The target is an archaeal protein of the DUF424 family, and the sequence used may be one domain of it.

Target sequence: MQKEKFIAWLKQFSHPVGHTIAACDLPLLGRTLTLNSNGKEISVNAGFYGGKKVTKDELIFHLKRGDFLNLIGQEVVTTAEEIGAAHKESKVFLSSENDEEVPHVQVYKMKI

The binder is an antibody Fv, with each chain numbered sequentially.

Starting design: VH: EVQLVESGGGLVKPGGSLKLSCAASGFTFSKYIMSWVRQTPEKRLEWVATIINDDSNKYYPDSVKGRFTISRDNAKNSLYLQMSSLRSEDTAMYYCARAEMTFGGMFLFDYWGQGTSVTVSS VL: EIVLTQSPALMAASPGEKVTITCSVSLSISTNGFFWYQQKSETSPKPWIYGTSNLVSGVPVRFSGSGSGTSYSLTISSMEAEDAATYYCQQFQSSPITFGGGTKLEIK

Here is the predicted structure of the unmutated complex.
């Protein structure tokens, strides 16, 4: 198992209907991305994603316990898909200024 | 185009009951958190109830807990509010509202219906 | 319960004036749990600003939001007639979800 390598920024929010886990890949914090579907600019704001750096194991711990997930980036989205916390079909794509494709997913873990 | 249309409001005596409905269209209803928010005659906005994606996760303020029940029928794209033991302070315009997760992990009421009026009077 | 107190309750502004509406929160909250709504007469509220400072799509750039902790504000850099409305602040950090009492903004 890889250890002590941080892969993501993570912040946790408690609110009236549960807990939200917001996480992004390390390089993405502070960047502005564009939602491919409508051109809306999305800031990967430190106030929303920039809580603490986490390892893959720590990320998995939080992804399993959160009620809602808000994830940006290949590392965090792939991890959520690997553990079954997100479905591949649920993600949307953002673009960087260099046309790099960045996955984004919002997950409601309650039964539909 | 997202649309929310409330119905079922009316005049009711204190202690009475009323069931409100909200018909949703233009989006995948079953994927969204839904809420009721009311506006009093004094124009104060008050949250009334929230239901996540099924009937097992429902939330209420203490002012209506035990008297109001939110429910949904995803097959009919419909949200409901069953109100009982109504009081004069329940007089309000009742809005159906959709909740959308923001990038900050909190929820925004992004679409509201036009409301249905409930008056509780002797 | 978190109480939001808006000030002023009523104000008027001429076209081109800078407008500032404040919302005081009874307990410190995170900026991502604070929201503004606009309501015009005889219509339902519309989302306006989320997470303290992020404009909802379609909101004119003359609007801005700021604040932290217990003190938040909505600013219009240059008042236009279409901005006449009632503005409500709202918190989504703690149960119950609560709204401010509203600020009615009129055009002179």

The site combines strand residues Phe13, His15, Phe68 and Tyr108 with loop residues Pro16 and Val17 and helical Phe48, forming a largely aromatic and aliphatic surface. Binder residues are marked heavy or light, and all others belong to the target. All structures and effects on binding are computed predictions, not measurements. Each step is compared with the parent sequence, the best design up to that point.

In the first step, heavy T102I gives predicted binding on a par with the parent sequence and is not retained. In CDR-H3, heavy Thr102 makes a backbone hydrogen bond to Asn70, whereas isoleucine only grazes Asn70 and Gln106. The contacts do not explain why losing this bond costs so little.

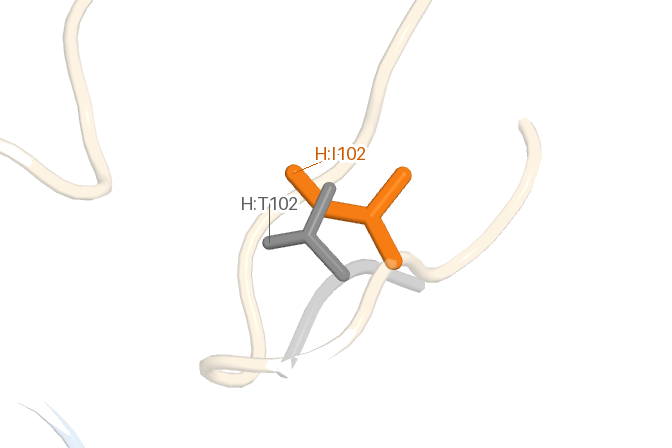
Heavy T102I, with no target residue near enough to draw; close-ups show old side chains in gray, new ones in orange and target residues in blue. Here and below, any dashes link polar atoms that lie close in one sampled model; the description keeps to bonds found in a majority of the models.

The model indicates that heavy I33K with light G51T/S94T greatly weakens the interface. No reliable bound structure emerges, and the set is dropped. In the parent sequence, heavy Ile33 of CDR-H1 rests against Phe68 and Tyr108, while the light positions make little or no contact. Burying a charge there is a plausible cause, though untested alone.

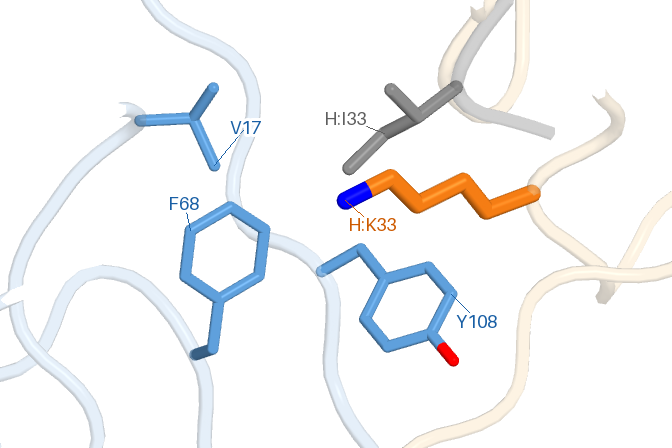
Heavy I33K with target Val17, Phe68 and Tyr108.

With heavy M106L, predicted binding goes up, and the variant becomes the parent sequence. Like methionine, leucine at this CDR-H3 position lies against Phe13 and His15. Its branched, less flexible side chain may fit them better, enough to offset the loss of the heavy Gly105 backbone bond to Thr20 and the light Phe92 contact with His15.

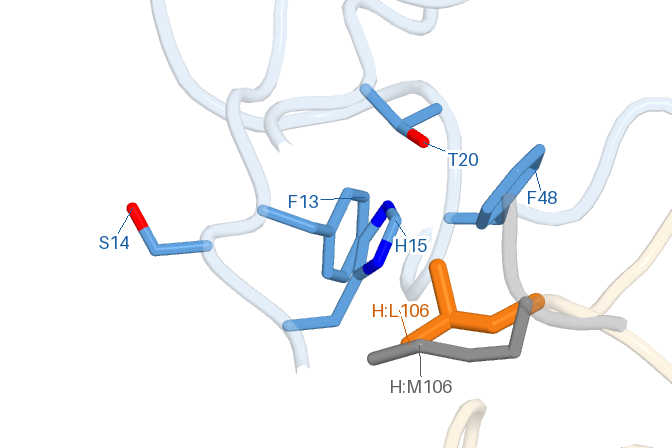
Heavy M106L with target Phe13, Ser14, His15, Thr20 and Phe48.

After light N32A, modelled binding improves, and the substitution is kept. This CDR-L1 position touches Phe13 and Phe48 both before and after. A small methyl group probably suits these rings better than a polar amide, which is costly to strip of water.

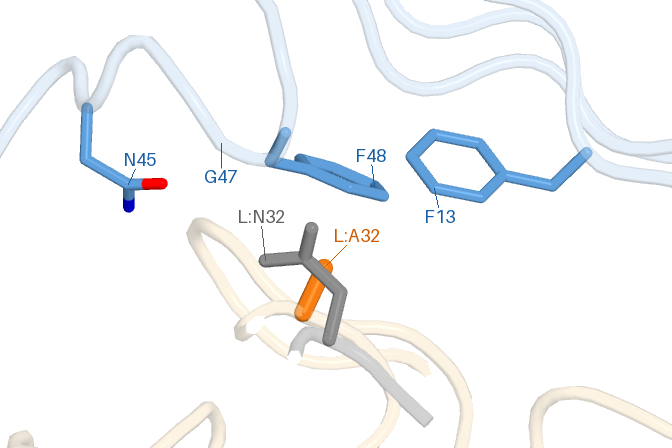
Light N32A with target Phe13, Asn45, Gly47 and Phe48.

For heavy T102M/G105A with light F92L, the prediction is a loss of affinity, so the parent sequence stands. Heavy Met102 keeps the backbone bond to Asn70, and heavy Ala105, like glycine, only brushes Phe48 and Asn70. In CDR-L3, light Leu92 meets His15 where phenylalanine covered Pro16 and Val17. No single substitution can be held responsible.

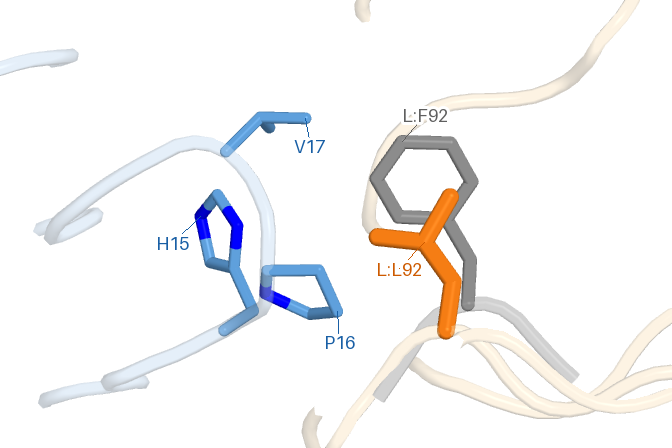
Light F92L with target His15, Pro16 and Val17.

Heavy K31R/I33R with light S30W shows a large predicted loss and is discarded. Heavy position 31 stays peripheral. Heavy Arg33 still contacts Phe68 and Tyr108, but brings charge to a nonpolar patch. Light Trp30 reaches Phe13 while giving up serine's hydrogen bond to the Gly47 backbone. Either of these trades could contribute.

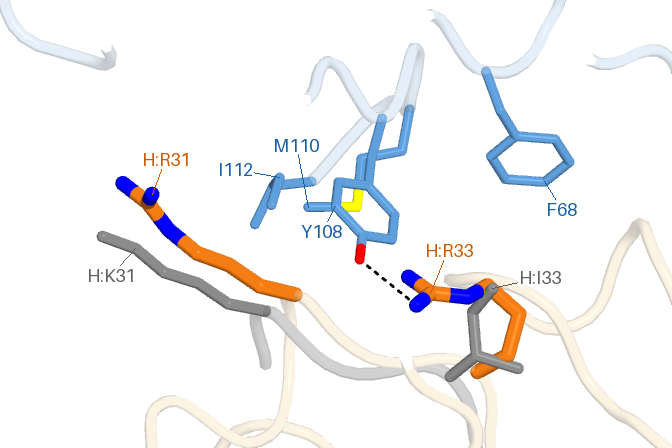
Heavy I33R and K31R with target Phe68, Tyr108, Met110 and Ile112.

According to the model, heavy I33L leaves the interface about as strong, and isoleucine stays. Leucine preserves the contacts with Phe68 and Tyr108 and also reaches Val17. The patch appears to accept either shape of a nonpolar side chain this size.

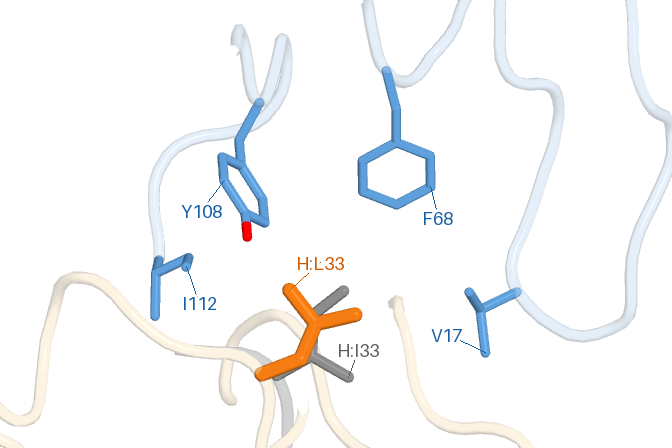
Heavy I33L with target Val17, Phe68, Tyr108 and Ile112.

With heavy I33V/L106S and light S95I, predicted binding falls sharply, no dependable complex is obtained, and the set is rejected. Valine shortens the side chain facing Phe68 and Tyr108. Serine removes leucine's nonpolar bulk from Phe13, His15 and Thr20, and isoleucine enlarges the CDR-L3 residue beside Pro16. Lost packing is a likely cause, although the effects cannot be separated.

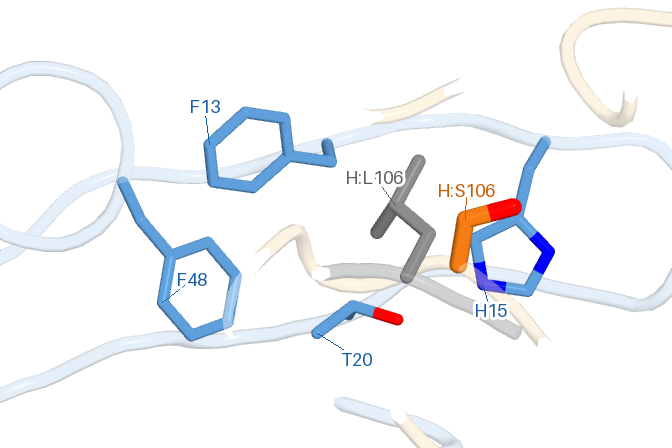
Heavy L106S with target Phe13, His15, Thr20 and Phe48.

Modelled binding after heavy Y59D is reduced, so tyrosine remains. Its ring in CDR-H2 lies on Val17, whereas aspartate scarcely reaches Pro16. Heavy Ile33 gains Val17 but loses Tyr108, while heavy Thr50 loses Val17 and heavy Asn53 loses Ile112. A short, charged side chain seems a poor cover for this nonpolar loop.

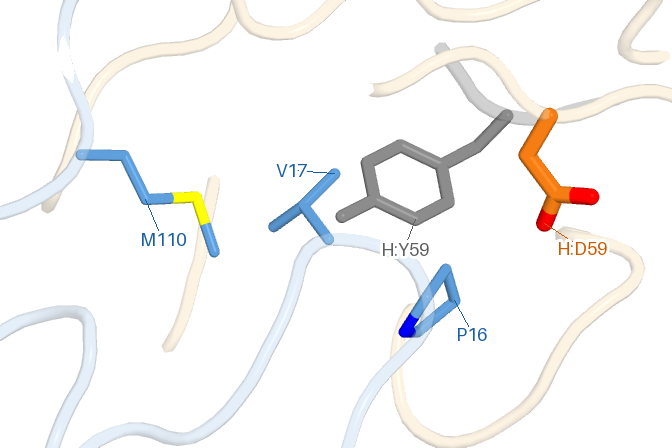
Heavy Y59D with target Pro16, Val17 and Met110.

For heavy A99L/G105A with light F92L, a gain of affinity is predicted, and all three substitutions enter the parent sequence. Heavy position 99 in CDR-H3 trades a marginal contact with Tyr108 for one with Val17, and heavy Ala105 stays peripheral. Light Leu92 contacts His15 and Pro16 instead of Pro16 and Val17. The heavy Thr102 backbone gains a bond to Gln106, while heavy Tyr59 leaves Val17. Heavy G105A and light F92L also appeared in the weaker variant containing heavy T102M, so their value cannot be judged apart from the accompanying substitution.

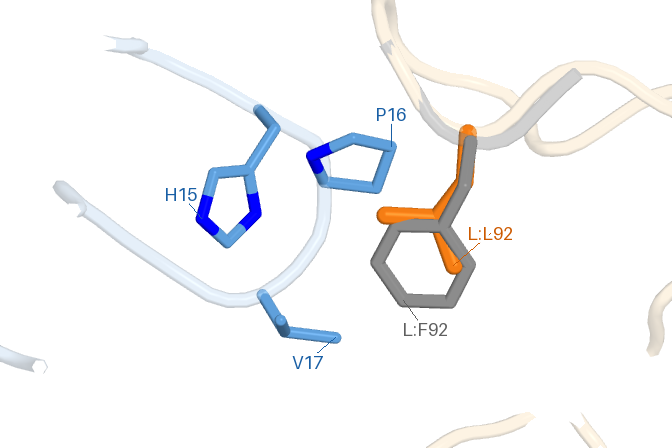
Light F92L with target His15, Pro16 and Val17.

Heavy M101L gives a predicted loss relative to the parent sequence and is set aside. Methionine in CDR-H3 spans Phe68, Asn70, Gln106 and Tyr108, with a backbone hydrogen bond to Tyr108. Leucine keeps only the packing against Gln106 and Tyr108. The longer, unbranched chain is probably needed to reach across these strands.

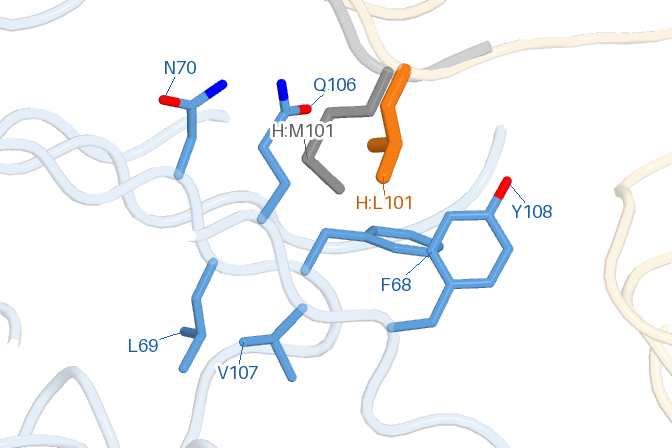
Heavy M101L with target Phe68, Leu69, Asn70, Gln106, Val107 and Tyr108.

The model finds that light S95N leaves interface strength essentially intact, and serine is retained. Both side chains rest on Pro16, although light Leu92 loses that contact in the variant. A modestly larger polar group appears to be tolerated here.

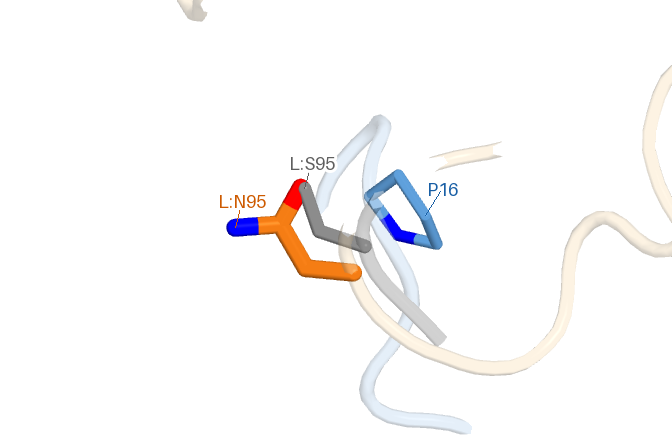
Light S95N with target Pro16.

With light Y50L, predicted binding goes down, and the substitution is not kept. This framework tyrosine lies against Lys40 and hydrogen bonds to it, whereas leucine makes no stable target contact. The loss probably reflects leucine's shorter reach and lack of a hydroxyl group.

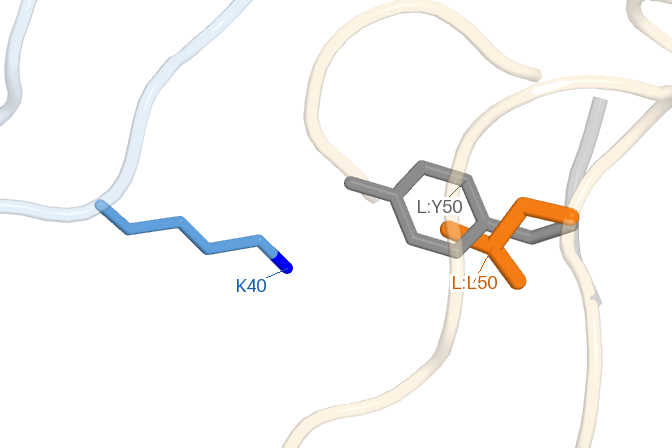
Light Y50L with target Lys40.

After light A32V, computed binding is reduced, so alanine stays. Valine still meets Phe13 and Phe48, but heavy Leu106 loses Thr20 and Phe48, and light Ser30 loses its bond to the Gly47 backbone. Since alanine outperforms both asparagine and valine, space here appears tight, with extra bulk displacing neighbouring contacts.

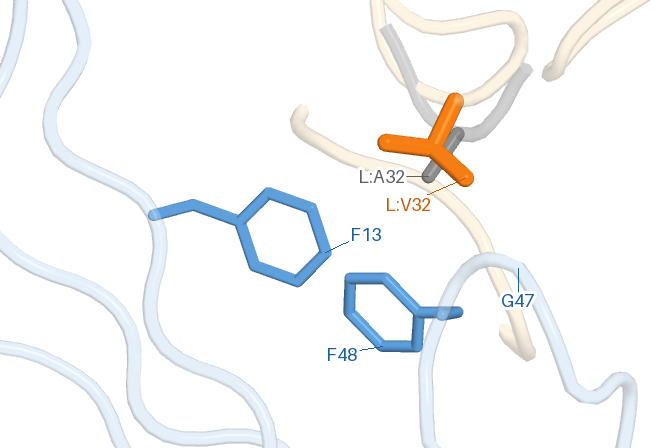
Light A32V with target Phe13, Gly47 and Phe48.

For heavy N57R/F103I with light Q93D, the prediction is higher affinity, and the set is adopted. In CDR-H2, heavy Asn57 has no lasting contact, whereas arginine forms a salt bridge with Asp67 and a hydrogen bond to the Val17 backbone. Heavy Ile103 keeps phenylalanine's contacts with Leu35, Ile42 and His104, and light position 93 remains marginal. Heavy Asp54 engages Met110 and Lys111, and heavy Tyr59 returns to Val17. Heavy Ile52 leaves Met110, and the bonds from heavy Thr102 to Gln106 and light Ser30 to Gly47 disappear. The arginine offers an attractive explanation, but no variant isolates it.

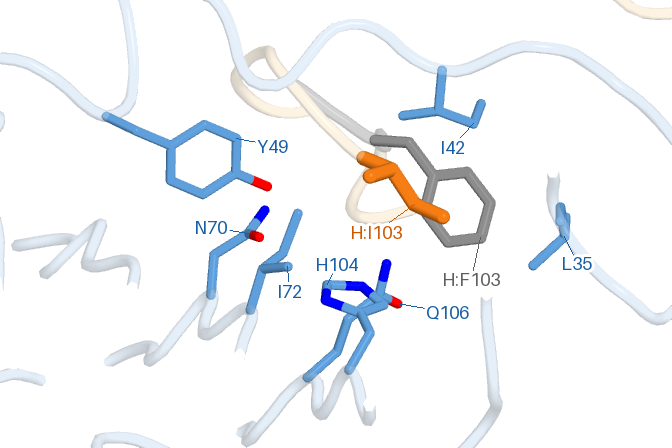
Heavy F103I with target Leu35, Ile42, Tyr49, Asn70, Ile72, His104 and Gln106.

The best design carries heavy N57R/A99L/F103I/G105A/M106L and light N32A/F92L/Q93D. It is predicted to bind far better than the starting design, with a confidently modelled interface.

Final design: VH: EVQLVESGGGLVKPGGSLKLSCAASGFTFSKYIMSWVRQTPEKRLEWVATIINDDSRKYYPDSVKGRFTISRDNAKNSLYLQMSSLRSEDTAMYYCARLEMTIGALFLFDYWGQGTSVTVSS VL: EIVLTQSPALMAASPGEKVTITCSVSLSISTAGFFWYQQKSETSPKPWIYGTSNLVSGVPVRFSGSGSGTSYSLTISSMEAEDAATYYCQQLDSSPITFGGGTKLEIK

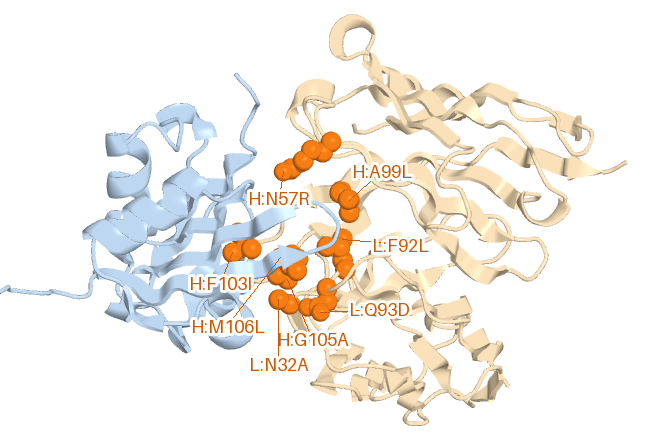
The final complex, with the target in pale blue, the binder in pale orange and side chains that differ from the start as orange spheres.

Overall, the predictions favor closely fitted nonpolar side chains over the target's aromatic surface. Around Phe68 and Tyr108, these are isoleucine or leucine at heavy 33 and methionine at heavy 101, alongside the unvaried heavy Phe107. Around Phe13 and Phe48, they are leucine at heavy 106 and a small alanine at light 32. Tyrosine is preferred at heavy 59 for Val17 and at light 50 for Lys40. With support only from combined substitutions, the best design also places heavy Ile103 against Leu35 and Ile42, light Leu92 against His15 and Pro16, and heavy Arg57 opposite Asp67. The predictions disfavor added bulk at light 32, leucine at heavy 101 or light 50, and aspartate at heavy 59. Less certainly, they also argue against positive charge at heavy 33 and a small polar residue at heavy 106.